Interviewer: The target is a bacterial catechol 2,3-dioxygenase-like lactoylglutathione lyase family enzyme.

Target sequence: MVPVTRLDHAVIAVSDWRVSTDFYRDVVGAEVISVGGDRVAFRVGPNQLNVHGPGVDLADNVARLPVRPGNSDICFVWEGPIEEAVAHLRQHNVEVETGPVRRFGAGGTGASVYFRDPDGSLLEFISYEASPQPASPDPAARTGQQAAVQALPMETDTYGFSSETMNGV

Starting nanobody: EVQLQESGGGLVQAGGSLRLSCAASGSISGINDAGWYRQAPGKQREVVAVIIGTGGTFYVDSVKGRFTISRDNAKNTVYLQMNSLKPEDTAVYYCNVGLRGRPGRFEWGKGTLVTVSS

Predicted starting complex, target first:
Amino acid sequence: MVPVTRLDHAVIAVSDWRVSTDFYRDVVGAEVISVGGDRVAFRVGPNQLNVHGPGVDLADNVARLPVRPGNSDICFVWEGPIEEAVAHLRQHNVEVETGPVRRFGAGGTGASVYFRDPDGSLLEFISYEASPQPASPDPAARTGQQAAVQALPMETDTYGFSSETMNGV
Amino acid sequence: EVQLQESGGGLVQAGGSLRLSCAASGSISGINDAGWYRQAPGKQREVVAVIIGTGGTFYVDSVKGRFTISRDNAKNTVYLQMNSLKPEDTAVYYCNVGLRGRPGRFEWGKGTLVTVSS
Repeated sequence: MVPVTRLDHAVIAVSDWRVSTDFYRDVVGAEVISVGGDRVAFRVGPNQLNVHGPGVDLADNVARLPVRPGNSDICFVWEGPIEEAVAHLRQHNVEVETGPVRRFGAGGTGASVYFRDPDGSLLEFISYEASPQPASPDPAARTGQQAAVQALPMETDTYGFSSETMNGV
Repeated sequence: EVQLQESGGGLVQAGGSLRLSCAASGSISGINDAGWYRQAPGKQREVVAVIIGTGGTFYVDSVKGRFTISRDNAKNTVYLQMNSLKPEDTAVYYCNVGLRGRPGRFEWGKGTLVTVSS
């Protein structure tokens, strides 16, 4: 029995401290933690991204192929329906590169959208919540049919459970 | 190149209705998602409603039950039916359309003013 309970942190690289700080704060919703000078870490829930950027000395304790701007692939849980995440990205003028599509994550099967950080690292929001029913302009007319549509098993008809999700395994 | 033409804004009394339209024209590969966003004077733009390709929708709480987003794929047009309008709905309304492709490009409309008088 190995007593490891959770991932504590990972390391990403950025090419510009301010640009990436604004992005991770405003788009990802990270808490920005100052660690001296321009250097920051990004806290997301119970987990943290430590950041290598300009001026960081990488003399020790680095990967054999060190993290570099653009080489990360990280998923965050979106608490809410995936359609809300699409609206959020658009409000910040972030392109949705792929999705919504079905993906298998740590919480099981969810709906995901993919986008990029300022350096081109691949980012993902995954939602494990069912989509809400569309609001009805005539509440008496629509509730039964819309509930049935949302209850249908999966969205394989657009971006179904694909080999892309399984390729990471 | 894609161009968005919004219409249907105007002055309306509280309790009234308006229907906004956003017609997309030009070189359209397909609509991945579309939405309506609004900006009142001195405020940040906020989401109102979004519809994605499978028909899934999202509405901000303040408009649920009163507004309905829909689309007509044959006409490349997105609609917002706004019922039971309140003075707090007064804003410039912007359409946004996300296009299928890699990269998934998007366009903003120029906005249409909705004024709800008390």

Designer: Every structure and binding outcome here is computed, and none is measured.

Interviewer: Numbering sequentially along each chain, what do the binder changes N96E and P103K do?

Designer: Predicted affinity is far lower. In CDR3, Asn96 hydrogen-bonds to target Arg90 and Pro103 grazes target Glu95. The new charges look complementary, but the variant has no reliable pose to explain the drop.

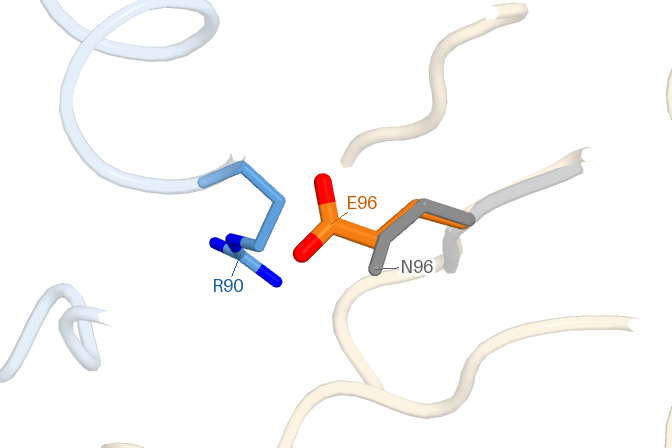
N96E on the earlier pose near target Arg90, with the old side chain gray, the new one orange and target residues blue. Dashes in these pictures mark polar contacts in a single prediction; the text counts only contacts that most of the models share.

Interviewer: What about I52R and F58Q in CDR2?

Designer: That variant ranks far lower. Ile52 rests against target Glu83 and Pro100, and Phe58 against target Glu83 and Glu84. Polar replacements may sacrifice that packing, though their placement is uncertain.

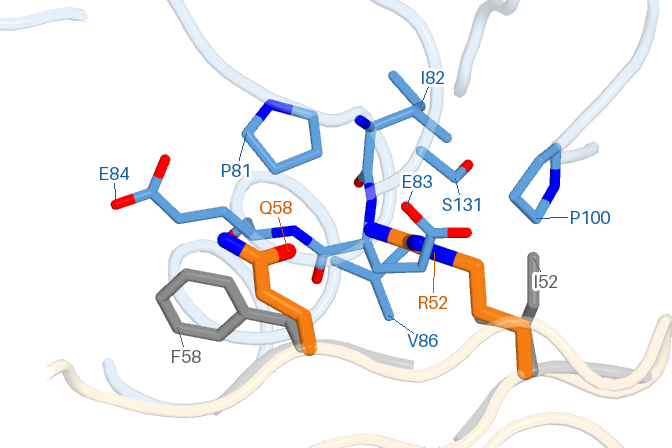
F58Q and I52R on the earlier pose, with target Glu83, Glu84 and Pro100.

Interviewer: And V50G, G56Y, T57R and R102K?

Designer: The modelled interaction gets much weaker, with no dependable pose. Beforehand, binder Val50, Gly56 and Thr57 meet target Ala87, Glu83 and Pro134 respectively, and Arg102 forms a salt bridge with target Glu97. Lost packing or crowding could contribute.

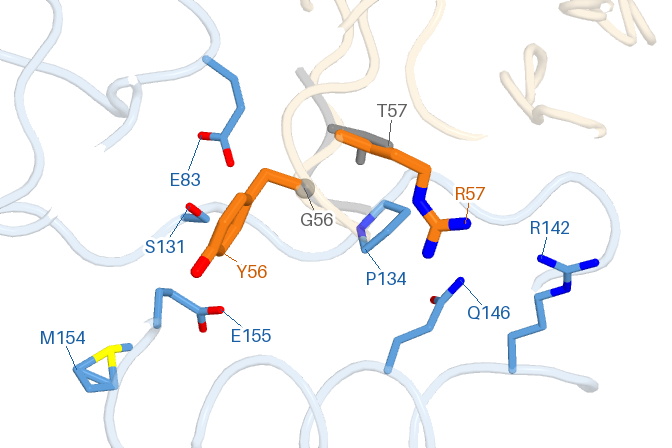
T57R and G56Y on the earlier pose, with target Glu83 and Pro134.

Interviewer: How do I52E, Y59D, V97E and P103D fare?

Designer: They rank far lower. The new arrangement is unclear, but Ile52 and Pro103 start beside target Glu83 and Glu95, where added acids might be repelled. Tyr59 also gives up the ring that lies against target Pro134.

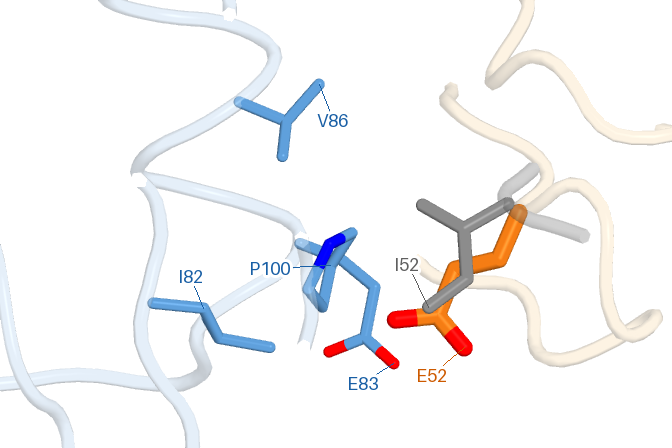
I52E on the earlier pose, with target Glu83 and Pro100.

Interviewer: What happens with T54W, G56F, F58Y and N96F?

Designer: Predicted affinity falls sharply, and no convincing pose emerges. A phenylalanine side chain cannot reproduce Asn96's hydrogen bond to target Arg90, and larger CDR2 residues might crowd target Glu83.

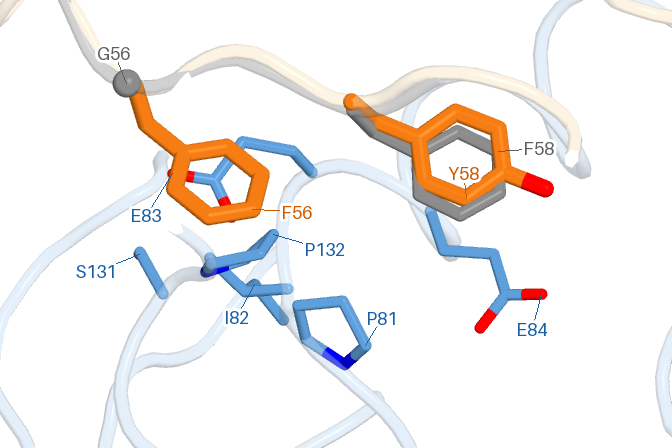
F58Y and G56F on the earlier pose, with target Glu83 and Glu84.

Interviewer: And T54R, G56M, Y59H and G98D?

Designer: This variant also ranks far lower. Gly56 and Gly98 lightly touch target Glu83 and Arg90 respectively, so long or charged side chains may fit poorly there. Without a trustworthy pose, that remains a guess.

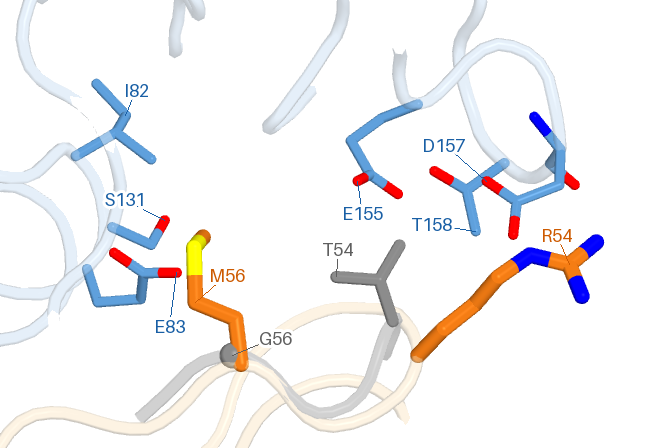
T54R and G56M on the earlier pose, with target Glu83 and Glu155.

Interviewer: What do F58L and G104F do?

Designer: They weaken the modelled interaction greatly, leaving the pose unresolved. Leucine removes the flat ring lying on target Glu83 and Glu84, while phenylalanine adds bulk where Gly104 skims target Glu95, Val96 and Glu97. Either could be responsible.

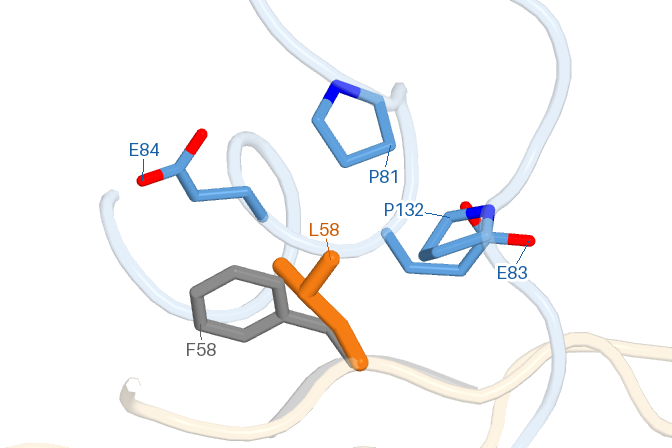
F58L on the earlier pose, with target Pro81, Glu83 and Glu84.

Interviewer: How about N96S and R100S?

Designer: Predicted affinity is higher, and this becomes the best design so far. Like asparagine, the smaller Ser96 touches and hydrogen-bonds to target Arg90. Binder position 100 has no lasting contact before or after. The pose shifts and Thr68 loses its packing on target Pro137, so the contacts don't explain the gain. Both changes carry forward.

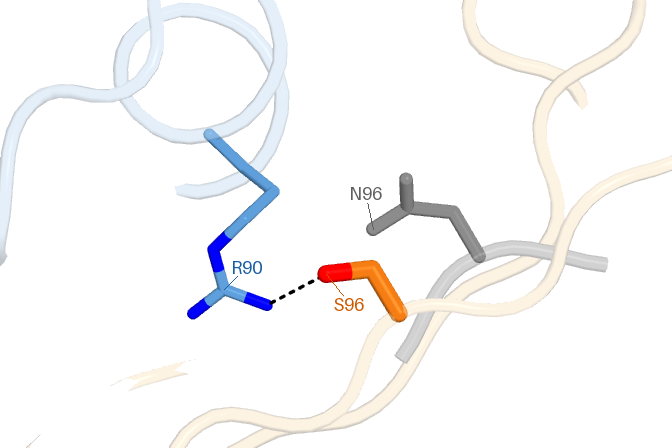
N96S beside target Arg90.

Interviewer: From there, what about N32F, V97Q, L99P and G104T?

Designer: The variant ranks far lower and cannot be placed reliably. Asn32 in CDR1 hydrogen-bonds to the backbone of target Gly99, which a phenylalanine side chain cannot do. Proline might also distort CDR3.

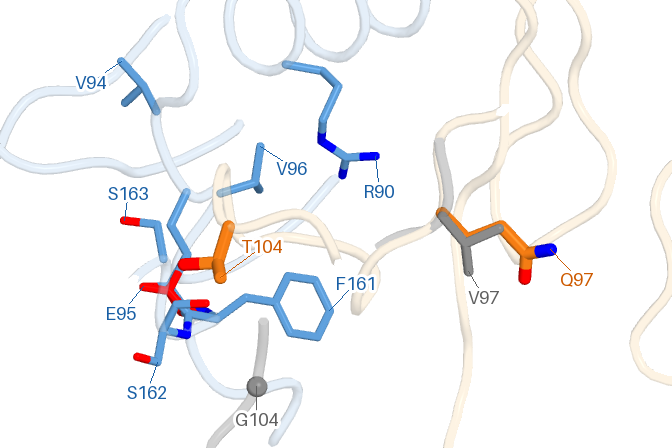
G104T and V97Q on the earlier pose, with target Arg90, Glu95 and Val96.

Interviewer: And G56R with R105K?

Designer: The modelled interaction is much weaker. Gly56 and Arg105 only brush target Glu83 and Glu95 respectively, and the new contacts are uncertain. Every variant replacing Gly56 has dropped, perhaps because CDR2 needs its small size or flexibility.

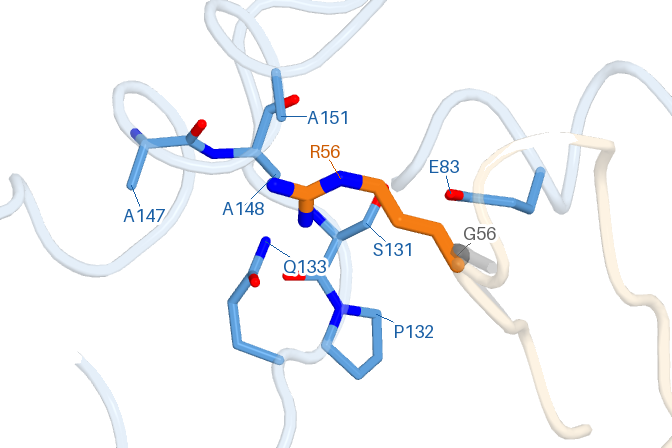
G56R on the earlier pose, with target Glu83 and Ser131.

Interviewer: What comes of L99H, R102L, R105L and F106H?

Designer: Much lower predicted affinity, with no settled pose. Of these residues, only Phe106 has substantial contacts in the best design so far, against target Arg90, Asn93 and Glu95. A smaller, more polar histidine may cover that patch poorly.

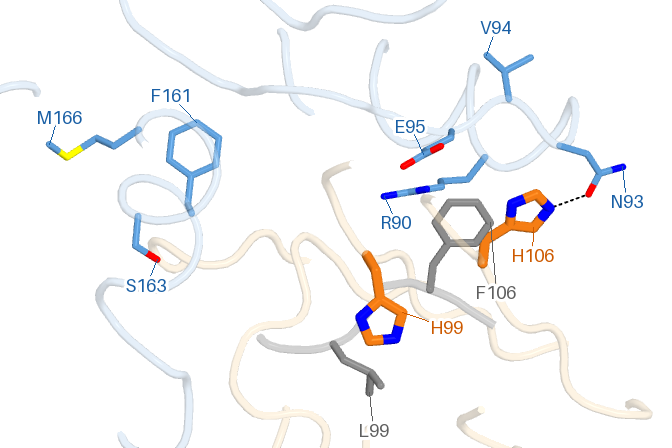
F106H and L99H, with target Arg90, Asn93 and Glu95.

Interviewer: And G98A, L99G, R102G and R105E?

Designer: That ranks far lower. Ala98 still grazes target Arg90, while position 105 loses its light touch on target Glu95. The likelier cost is indirect: the pose shifts, and both Tyr37 and Ser96 lose target Arg90. New contacts with target Gln91 and Glu83 apparently don't compensate.

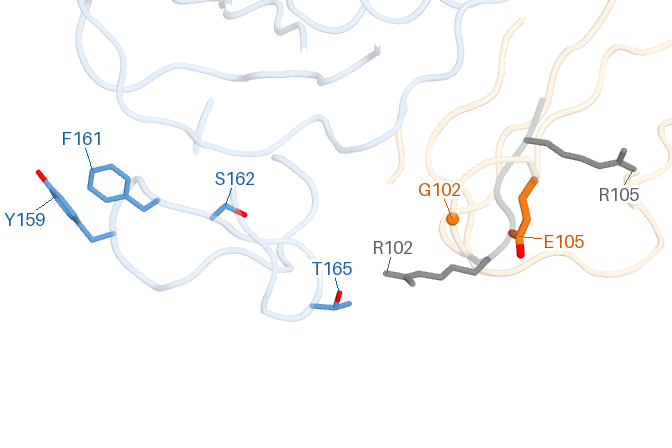
R102G and R105E, with target Tyr159 and Phe161.

Interviewer: What about I52V, S100T, R102K and G104V?

Designer: The modelled interaction gets stronger, so all four carry forward in the best design so far. Where Gly104 only brushed target Glu95, Val104 packs against target Val96 and forms a backbone-to-backbone hydrogen bond with it. Valine favors an extended backbone, which may help that pairing. In the shifted pose, Lys102 and Pro103 settle against target Glu97 and Glu95, though Thr54 leaves target Leu152. Val52 keeps target Glu83 and Pro100, and Thr100 makes no stable contact. No single change can take the credit.

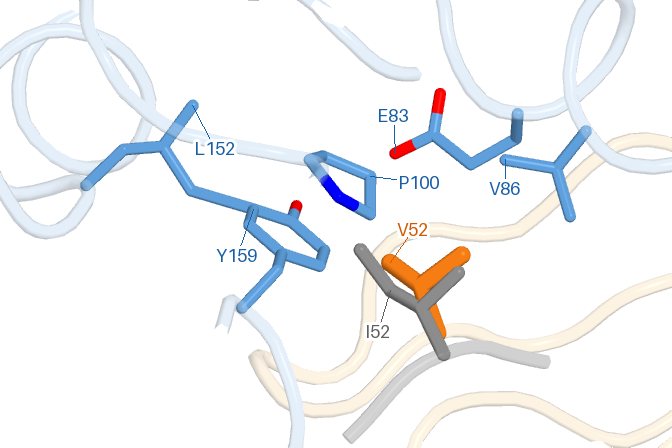
I52V, with target Glu83, Val86 and Pro100.

Interviewer: How do G53F, V97I, G98A and R105L fare?

Designer: Predicted affinity is far lower. Phe53 gains packing against target Pro100 and Pro153, but the binder moves, and Tyr37 and Ser96 lose target Arg90. That loss seems to outweigh the added contact.

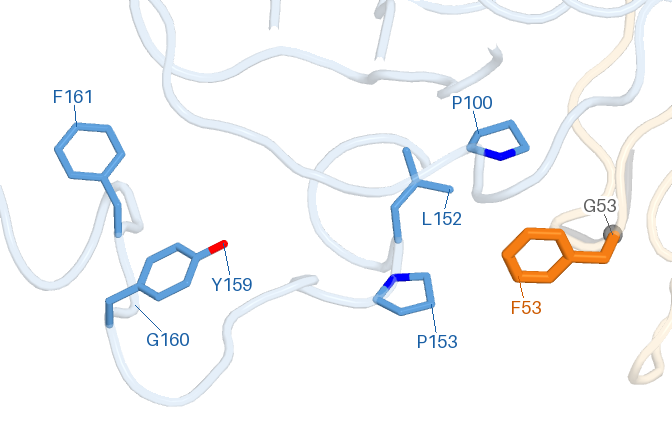
G53F, with target Pro100 and Pro153.

Interviewer: And G55E with F106Q?

Designer: The pair ranks far lower. Gln106 still touches target Arg90 and hydrogen-bonds to its backbone, but lacks the ring's packing on target Asn93 and Glu95. Glu55 just reaches target Pro134. As the pose shifts, Ser96 loses target Arg90, and Arg45 loses a hydrogen bond to target Gln91.

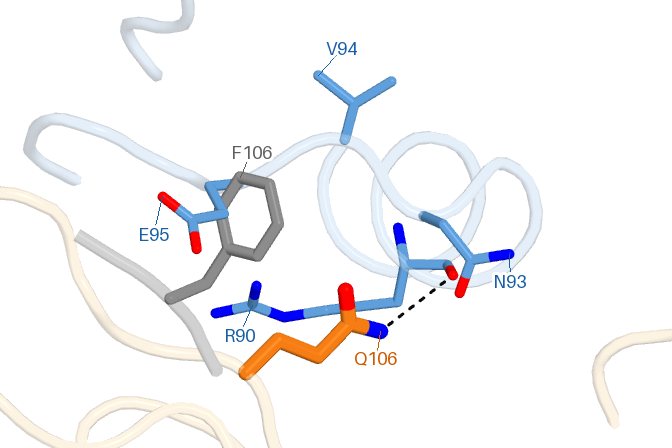
F106Q, with target Arg90, Asn93 and Glu95.

Interviewer: What do N32L, V52I, F58L and V104G do?

Designer: The modelled interaction becomes much weaker, with no clear pose. Two changes restore starting residues, possibly undoing Val104's pairing with target Val96. The others remove the amide that bonds to target Gly99 and the ring covering target Pro81, Glu83 and Glu84.

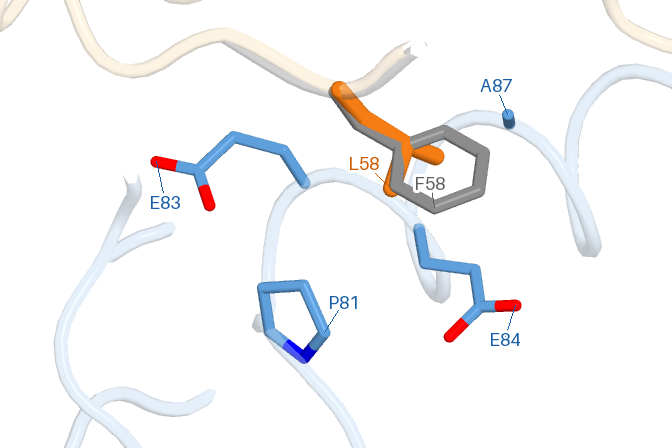
F58L on the earlier pose, with target Pro81, Glu83 and Glu84.

Interviewer: What about I31R and G55L?

Designer: Predicted affinity drops steeply. Neither original residue holds a steady contact and the new pose is uncertain, so contacts offer no explanation.

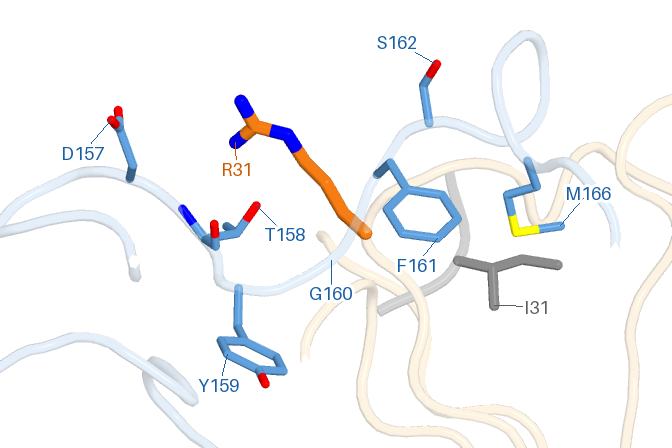
I31R on the earlier pose, with target Asp157 and Tyr159.

Interviewer: And I51L with G101N?

Designer: This variant ranks far lower, without a reliable pose. Ile51 has no consistent contact and Gly101 only skims target Glu97, so the cause is unclear, though loop shape may matter.

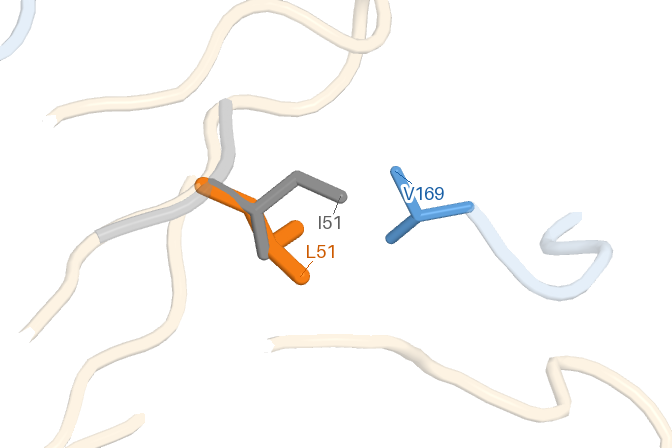
I51L on the earlier pose, with target Val169.

Interviewer: Which design is best overall?

Designer: The one carrying I52V, N96S, R100T, R102K and G104V. It ranks far higher than the start, with moderate confidence in its predicted interface.

Final sequence: EVQLQESGGGLVQAGGSLRLSCAASGSISGINDAGWYRQAPGKQREVVAVIVGTGGTFYVDSVKGRFTISRDNAKNTVYLQMNSLKPEDTAVYYCSVGLTGKPVRFEWGKGTLVTVSS

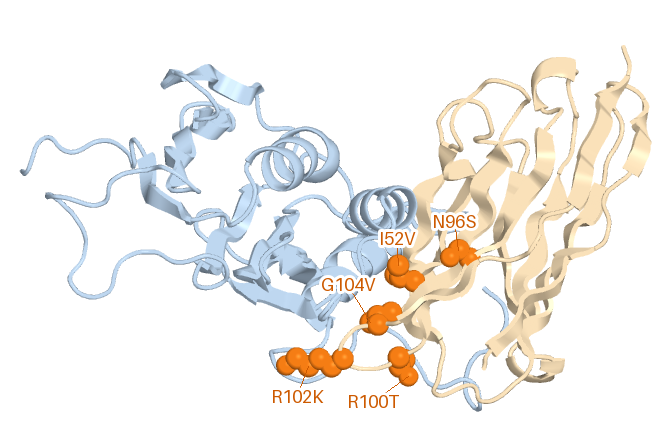
The final complex, with the target pale blue, the binder pale orange and side chains that differ from the start as orange spheres.

Interviewer: What does this target want from a binder?

Designer: The predictions favor surrounding target Arg90, on its helix, with an acid at binder position 33 for a salt bridge, a small hydrogen-bonding residue at 96, and aromatics at 37, 106 and 108. Along that helix, they favor compact hydrophobic residues at binder positions 47, 50 and 52, and phenylalanine at 58. On the adjoining target loop, they favor binder Val104 pairing with the backbone, Lys102 and Pro103 packing alongside, and Asn32 bonding to target Gly99.

They disfavor replacing binder Phe58 or Phe106, putting charge at 52, enlarging the CDR2 glycines, or shifting Ser96 away from target Arg90. Because every variant combines changes, these preferences are inferences from groups of changes.